# Mutating an antibody Fv against a DUF951 protein

One arginine on a strand of the target, a DUF951 domain-containing protein from Chloroflexota, stood out in the starting complex: it formed salt bridges with two different light-chain loops. All structures and outcomes here were computed, and none was measured.

Target: MSDIRVSRSKGPVALYLDDIVVLRKPHPCGGDTWRIVRLGADIGLRCVTCSRRVLVARASVERDIKRFVERGPLAPAD

Starting Fv: VH: QVQLQQPGAELVRPGASVKLSCKASGYTFTDYAINWFKQRPDQGLEWIGRIIPDDDLIHYNQKFKDKAILTVDRSSSTAYMQLSSLTSEDSAVYYCTREHFKHRYRIGLDYWGQGTSVTVSS VL: DVVMTQTPLSLPVSLGDQASISCRSSQTSDTQNLDYYLHWYLQKPGQSPKLLIYKASNRYSGVPDRFSGSGSGTDFTLKISRVEAEDLGVYFCSQSYDLPITFGGGTKLEIK

A model of the two together, with the target as the first chain:
């Protein structure tokens, strides 16, 4: 079971390259998982299913993450 | 001890369906994804898809999206793959294997079932 | 799909020899660095594949230290410093970065 659901009322969870996330907002292609491929003030996301890329403000991504499917290789251990 | 148990063989007729099982033991089933592979001697290993038992998140290889359906039964720690509309091209060995997704790194496919040999014969 | 190209396809050796197997990847969706996503497997005759090396260079539990992985980016090498009879079989590299997960075509290690 994944325990890494994001709390919107507490300090932000750190994001790492290659995190795989499910977002609260629907995906146009019907897939629901995204890889973080760019970090910064804007976050680059690539859909795992259709390879669509979007650039989203960091604050929006932090609010919209429903859960982490997995964490990228540089994320701290659980 | 981690194990993924698969039946050894299935003989099926063209046009039929088969449901292959993969029973996990020795670890917390919902902590790991289950991947399925097809192996034929002339075509190597092909990834069919992955299911995450915690929430039934599924990713399919587009090549197999109309051929395979992945499911899990969490109460029995068993993953299933149903193959439909079988033809001779579906004759192969099918493996289930587990994948770490709770760790910050992927460590590859560390435990594999012994494989189910599916033979499609008229 | 990411294509994994292994060379050689067949590698005849004498027991005690060093063996070296190359794996190269085609372009992935986002990165030219597969170091965290490149894995090596051995499939012995009549058996399922078994993990040998993960993340390019890390030996899996129980794998003898005569096995080593090296390389980075898109070019990787598996070496066996002293081949033993139990090492015979087909070696595969794989990448787990992009879906579908893809494997190389295999390298058959066999005794001369």
């Amino acid at each position: 079971m994944s325990d890494i659901r994001v709390s919107r009322s507490k300090g932000p969870v750190a994001l790492y390259l290659d995190d795989i996330v499910v977002l609260r907002k629907p995906h146009p292609c019907g897939g629901d998982t995204w890889r973080i491929v760019r970090l910064g003030a804007d976050i680059g996301l690539r859909c795992v299913t259709c390879s669509r890329r979007v650039l989203v403000a960091r604050a929006s991504v932090e609010r919209d993450i429903k859960r982490f499917v997995e964490r990228g290789p540089l994320a701290p251990a659980d | 001890q981690v194990q993924l148990q698969q039946p050894g063989a299935e003989l099926v007729r063209p046009g039929a369906s088969v449901k292959l099982s993969c029973k996990a033991s020795g670890y917390t089933f919902t902590d790991y994804a289950i991947n399925w592979f097809k192996q034929r001697p002339d075509q190597g290993l092909e990834w069919i898809g992955r299911i995450i038992p915690d929430d039934d998140l599924i990713h399919y290889n587009q090549k197999f999206k109309d051929k395979a359906i992945l499911t899990v039964d969490r109460s029995s720690s068993t993953a299933y793959m149903q193959l439909s509309s079988l033809t001779s091209e579906d004759s192969a060995v099918y493996y289930c294997t587990r994948e770490h997704f709770k760790h910050r790194y992927r460590i590859g496919l560390d435990y594999w079932g012994q494989g189910t040999s599916v033979t499609v014969s008229s | 799909d990411v294509v994994m190209t292994q060379t050689p396809l067949s590698l005849p050796v004498s027991l005690g020899d060093q063996a070296s197997i190359s794996c190269r990847s085609s372009q992935t969706s986002d990165t030219q660095n597969l170091d965290y996503y490149l894995h090596w497997y051995l499939q012995k005759p009549g058996q399922s594949p078994k993990l040998l090396i993960y993340k390019a260079s890390n030996r899996y539990s129980g794998v003898p230290d005569r096995f080593s992985g090296s390389g980075s980016g898109t070019d990787f090498t598996l070496k066996i410093s002293r081949v033993e009879a139990e090492d015979l079989g087909v070696y595969f590299c794989s990448q787990s970065y992009d879906l579908p997960i893809t494997f190389g075509g295999g390298t058959k290690l066999e005794i001369k």

Numbering runs sequentially along each chain, without an antibody scheme. That arginine was target Arg46, and its partners were light-chain Asp30 and Asp98. On the heavy chain, CDR-H2 met target Arg67 and Val69, while CDR-H3 followed the target's C-terminal tail. Each mutant was built on and compared with the baseline, meaning the best design so far.

## Light-chain D30N + Y97W

D30N + Y97W was predicted to be strongly deleterious. Asp30 in CDR-L1 had formed salt bridges with target Arg46 and Arg53, while Tyr97 in CDR-L3 had rested on target Arg35 and hydrogen-bonded to it through its backbone. The mutant had no reliable binding geometry. Losing a negative charge between two arginines was a plausible cause, though the bulkier tryptophan could have contributed.

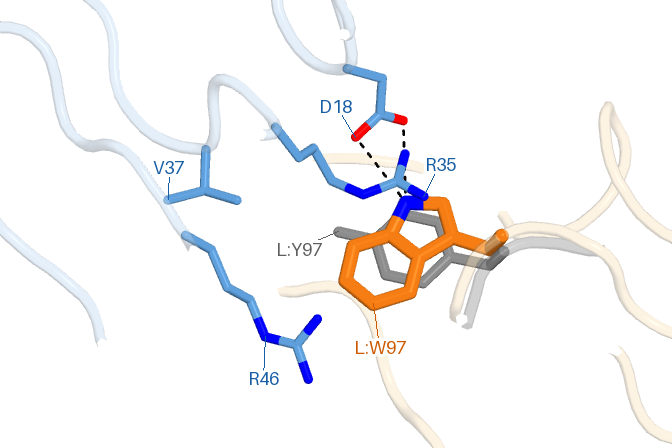
Light-chain Y97W near target Asp18, Arg35 and Arg46, with the old side chain gray, the new one orange and target residues blue. Throughout, dashed lines are the polar contacts of just the one model drawn; a bond that most other predictions lack is treated as absent in the text.

## Heavy-chain R106H + light-chain Y97D

R106H + Y97D underperformed in silico and could not be placed with confidence. Arg106 in CDR-H3 had paired with target Glu70, a job poorly suited to a shorter, mostly neutral histidine. Light-chain Asp97, meanwhile, lacked the ring that had covered target Arg35. Either loss might have mattered.

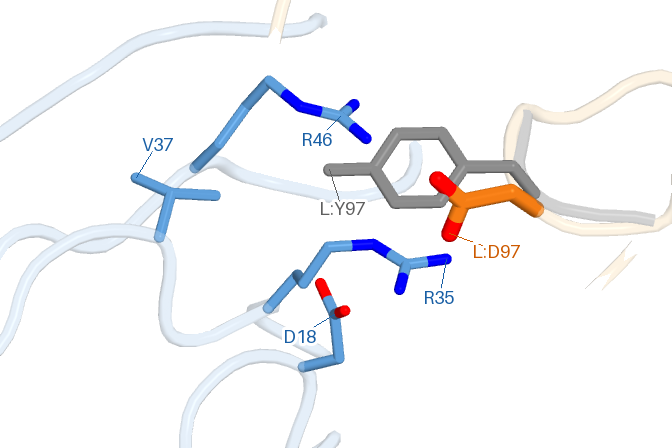
Light-chain Y97D, overlaid on the baseline pose beside target Asp18, Arg35 and Arg46.

## Heavy-chain R104Y + light-chain Y97L

The R104Y + Y97L mutant was expected to be a much weaker binder. Arg104 in CDR-H3 had hydrogen-bonded to the backbone of target Ala75 and lain against Pro76 and Ala77. The pair removed both its positive charge and the light-chain ring beside target Arg35. No dependable complex emerged, and the two effects could not be separated.

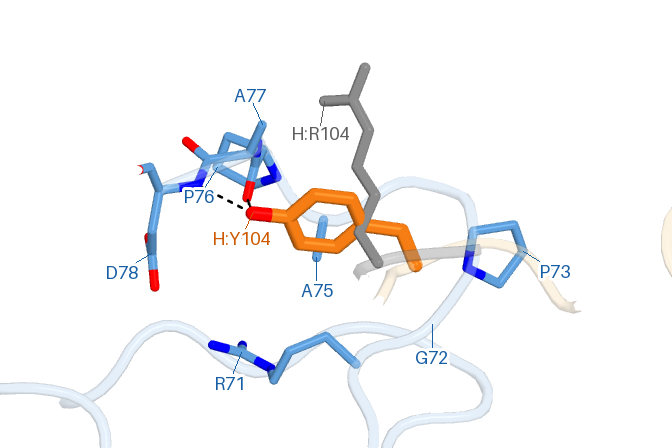
Heavy-chain R104Y beside target Ala75, Pro76, Ala77 and Asp78.

## Heavy-chain D31N + Y105R + light-chain Y37F

Together, D31N + Y105R + Y37F were predicted to be very harmful, leaving the binding mode unresolved. Asp31 in CDR-H1 had only grazed target Met1, but Tyr105 in CDR-H3 and Tyr37 in CDR-L1 had both contacted target Pro73. Aromatic rings suit proline, so arginine may have been a poor substitute. Phenylalanine kept the ring but lacked the hydroxyl for hydrogen bonding to target Asp18.

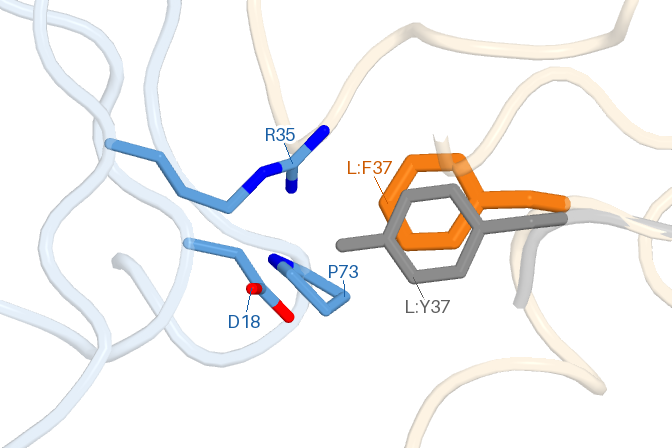
Light-chain Y37F, overlaid on the baseline pose with target Asp18, Arg35 and Pro73.

## Heavy-chain R104N

R104N alone underperformed badly in silico. This isolated the CDR-H3 arginine: replacing it was enough to lose a credible complex. Asparagine can donate hydrogen bonds, but it probably lacked the reach or charge to hold the target's tail around Ala75.

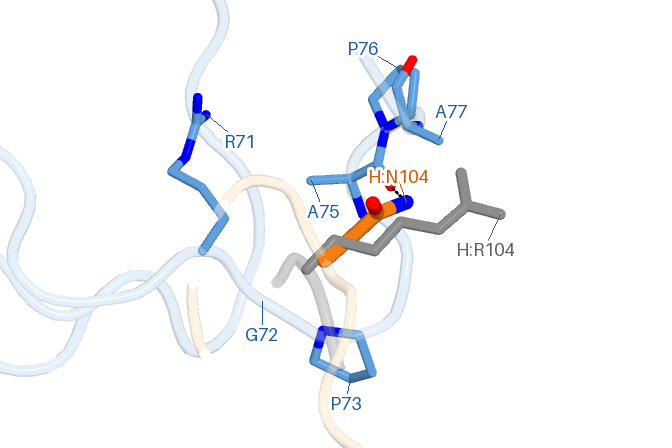
Heavy-chain R104N next to target Ala75, Pro76 and Ala77.

## Light-chain S29F + Y36R + Y97L

The prediction for S29F + Y36R + Y97L was strongly deleterious, with no trustworthy pose. In CDR-L1, Ser29 had touched target Arg46 and made a backbone hydrogen bond to Arg53, while Tyr36 had leaned on target Pro73. Crowding at position 29 or the loss of either tyrosine could have been responsible.

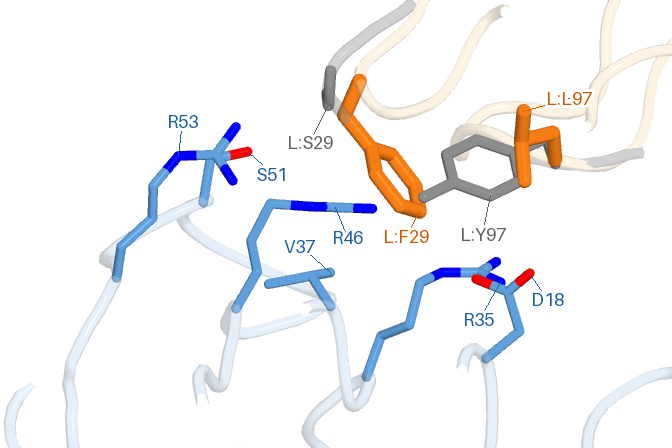
Light-chain S29F + Y97L, overlaid on the baseline pose near target Arg35, Arg46 and Arg53.

## Heavy-chain D54N + R104L + light-chain S29H

Much weaker binding was expected from D54N + R104L + S29H, and its placement was uncertain. Asp54 in CDR-H2 had hydrogen-bonded to the backbone of target Ser2, and light-chain Ser29 had sat against target Arg46. Leucine could not reproduce the hydrogen bond from heavy-chain Arg104 to the tail. That fit the R104N result, although the other mutations may have added to the damage.

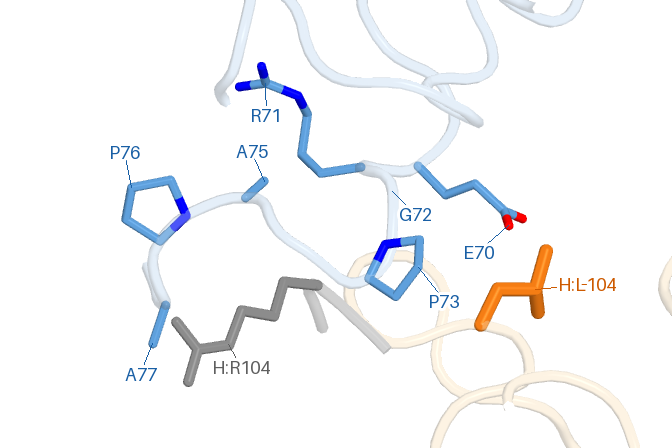
Heavy-chain R104L, overlaid on the baseline pose by target Ala75, Pro76 and Ala77.

## Heavy-chain F101L

F101L was predicted to be harmful. Phe101 in CDR-H3 had merely brushed target Val69 and Glu70, yet the mutant gave no convincing complex. Those contacts did not explain the result; perhaps the ring supported the loop's shape. The starting design remained the baseline.

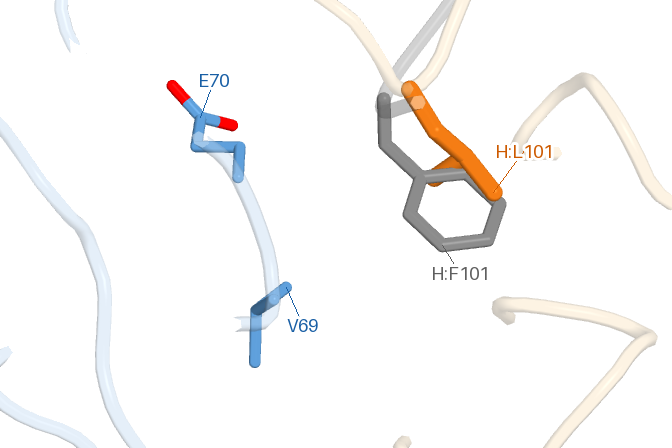
Heavy-chain F101L beside target Val69 and Glu70.

## Heavy-chain I52F + I58T

I52F + I58T outperformed the baseline in silico. In CDR-H2, Ile52 had scarcely reached target Val69, whereas Phe52 settled against it. Position 58 made no lasting target contact before or after.

Nearby, heavy-chain Asp54 gained a salt bridge to target Arg67, and Leu57 shifted from target Val69 to Val22 and Arg67. Light-chain Asp30 lost touch with target Val37. Better coverage of a hydrophobic spot by the larger ring was the likeliest explanation, but neither mutation was tried alone. Both were carried forward.

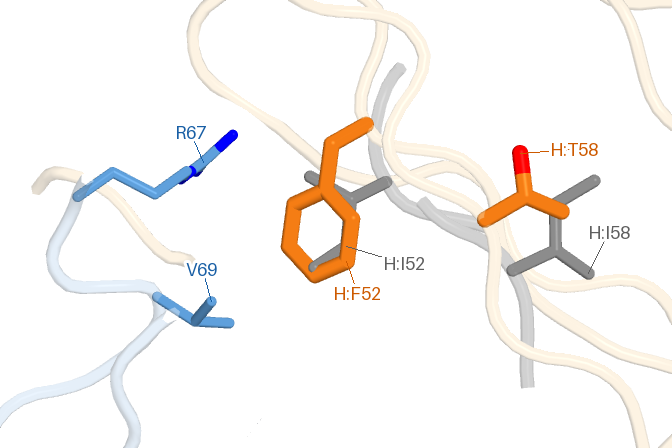
Heavy-chain I52F + I58T with target Arg67 and Val69.

## Heavy-chain H103K + light-chain Y97W

Against the new baseline, H103K + Y97W was expected to be a weaker binder. His103 in CDR-H3 had just skimmed target Asp78, while Lys103 hydrogen-bonded to the backbone of target Pro73 and Ala75. Light-chain Trp97 kept the Arg35 contacts, added a hydrogen bond to target Asp18 and reached Arg46.

Elsewhere, light-chain Asp30 gained packing against target Arg53, but Ser29 lost both Arg46 and Arg53, and heavy-chain Leu57 left target Arg67. Those losses may have outweighed the local gains.

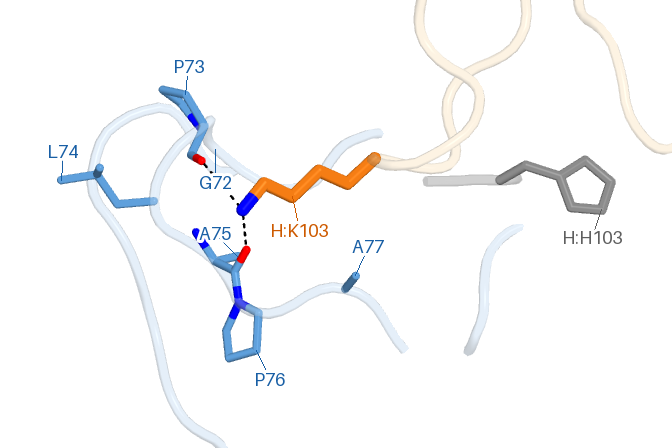
Heavy-chain H103K near target Gly72, Pro73 and Ala75, with the old binder overlaid on the new pose.

## Light-chain S29T

S29T was predicted to be deleterious. Serine had contacted target Arg46 and Arg53, but threonine held no steady contact. Light-chain Asp30 moved its packing from target Arg46 to Val37, Thr31 picked up target Leu17 and Asp18, and Tyr37 lost its hydrogen bond to Asp18. One extra methyl group apparently rearranged CDR-L1, so serine stayed.

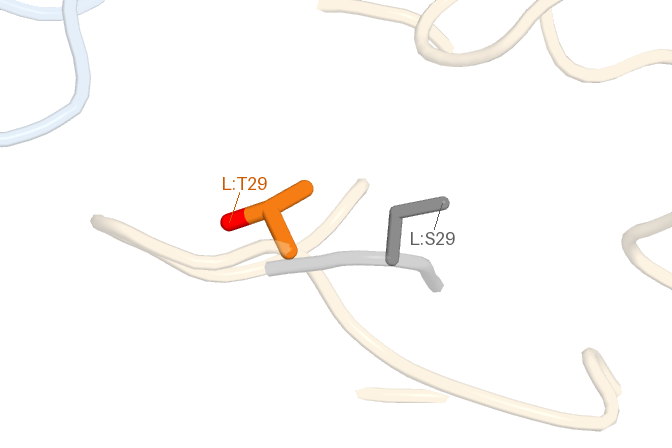
Light-chain S29T, with the old binder overlaid on the new pose and no target residue near enough to draw.

## Light-chain D30E + Y97W

In silico, D30E + Y97W underperformed. Glu30 kept the salt bridge to target Arg53 and touched Val37, but gave up Arg46. Trp97 again contacted target Arg35, Arg46 and Asp18, and light-chain Ser29 again lost its hold. Light-chain Gln32 also lost a hydrogen bond to target Asp18. The repeated pattern suggested that tryptophan competed with CDR-L1 for space around Arg46.

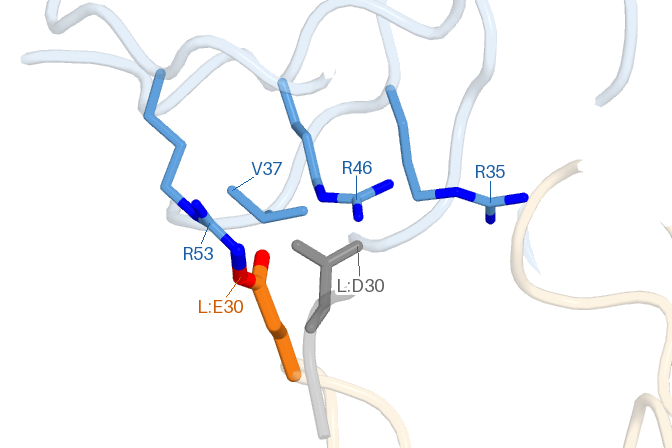
Light-chain D30E among target Arg35, Val37, Arg46 and Arg53.

## Heavy-chain H103K + light-chain D30E + Y36H

H103K + D30E + Y36H was predicted to be beneficial and became the baseline. With light-chain Tyr97 retained, Glu30 bridged both target Arg46 and Arg53 and also reached Val37, plausibly thanks to its extra methylene. Light-chain His36 preserved the contact with target Pro73, and Tyr97 gained one with Asp18. Heavy-chain Lys103 had no stable partner in this model.

A like-charge approach between heavy-chain Glu99 and target Glu70 disappeared. So did light-chain Ser29's hydrogen bond to target Arg53 and heavy-chain Leu57's contact with Arg67. No single mutation could be credited.

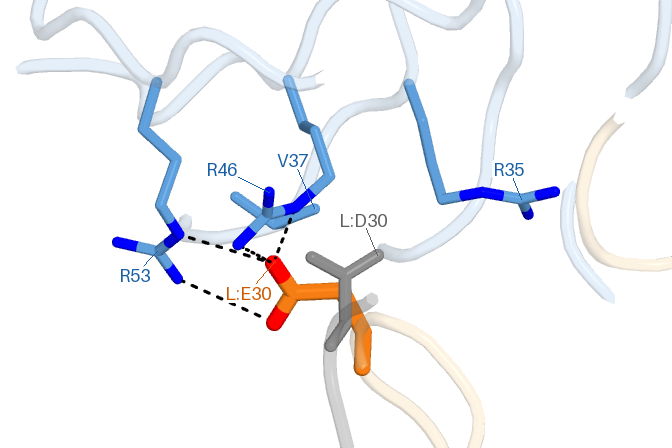
Light-chain D30E beside target Val37, Arg46 and Arg53.

## Heavy-chain L57E + R104W

L57E + R104W was predicted to be severely harmful, with no well-defined complex. In the baseline, Leu57 had rested on target Val22, and Arg104 had formed a salt bridge with target Asp78. Glutamate put a charge at a hydrophobic contact, and tryptophan removed one beside an acid, so both were plausible liabilities.

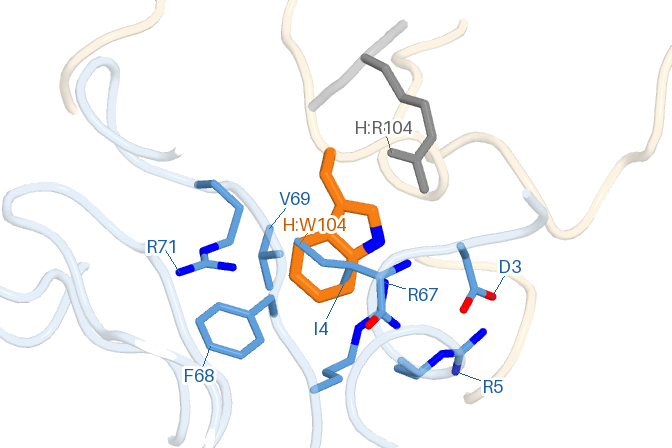
Heavy-chain R104W, overlaid on the baseline pose, with target residues including Arg5, Arg67, Val69 and Arg71.

## Light-chain I101Y

I101Y was predicted to be helpful and was kept. Neither isoleucine nor tyrosine at this CDR-L3 position stayed in contact with the target. Instead, heavy-chain Phe101 now packed against target Val69 and Glu70, and Leu57 regained target Arg67. The effect seemed indirect, perhaps through the larger ring supporting the neighbouring heavy-chain loops.

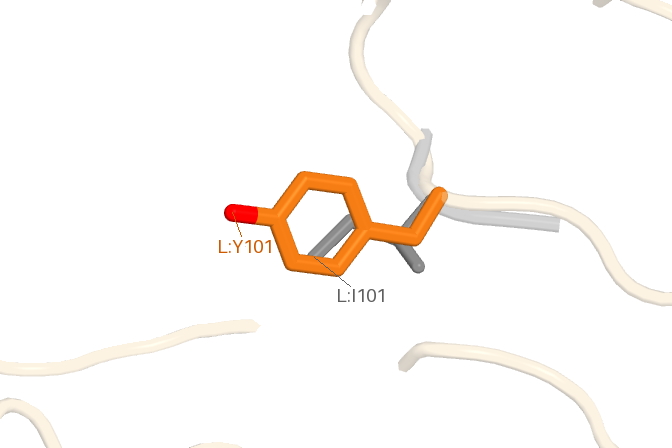
Light-chain I101Y, with no target residue near enough to draw.

## The resulting Fv

The best design combined heavy-chain I52F + I58T + H103K with light-chain D30E + Y36H + I101Y. It far outperformed the start in silico, and its interface was confidently modelled.

Final Fv: VH: QVQLQQPGAELVRPGASVKLSCKASGYTFTDYAINWFKQRPDQGLEWIGRIFPDDDLTHYNQKFKDKAILTVDRSSSTAYMQLSSLTSEDSAVYYCTREHFKKRYRIGLDYWGQGTSVTVSS VL: DVVMTQTPLSLPVSLGDQASISCRSSQTSETQNLDHYLHWYLQKPGQSPKLLIYKASNRYSGVPDRFSGSGSGTDFTLKISRVEAEDLGVYFCSQSYDLPYTFGGGTKLEIK

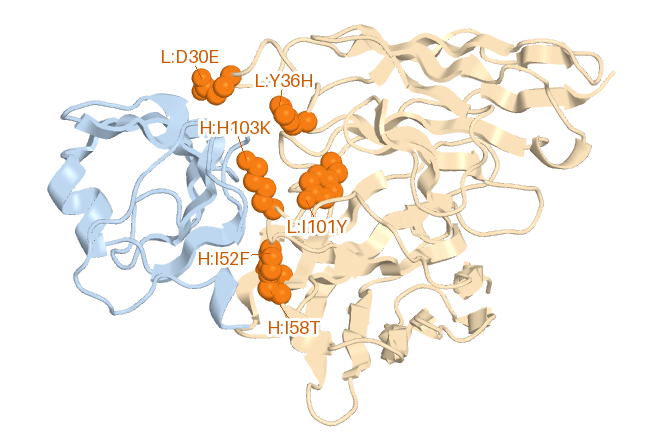
The final complex, with the target pale blue, the binder pale orange and side chains that differ from the start as orange spheres.

## What this target wanted from a binder

The predictions favored acids facing the target's strand arginines: light-chain Glu30 against Arg46 and Arg53, and heavy-chain Asp54 and Asp55 against Arg67. Hydrophobic packing accompanied them, with heavy-chain Phe52 and Phe101 on target Val69, heavy-chain Leu57 on Val22, and light-chain Leu99 on Val48.

Toward the target's tail, they favored a basic CDR-H3. In the final model, Arg106 paired with target Glu70, and Lys103 hydrogen-bonded to the backbone of Gly72, Pro73 and Ala75. Heavy-chain Arg104 had no steady contact in that model, yet every mutant replacing it fared far worse. On the light chain, the preferred residues were a small serine at 29, a ring at 36 against target Pro73, and tyrosine at 97 against target Arg35 and Asp18, with Tyr101 helping from outside the interface.

The changes to avoid were replacing heavy-chain Arg104, trimming heavy-chain Phe101 and enlarging light-chain Ser29. On the less certain evidence of combined mutations, the predictions also disfavored neutralizing light-chain position 30, charging heavy-chain position 57 and replacing light-chain Tyr97, even with a residue that made more contacts of its own.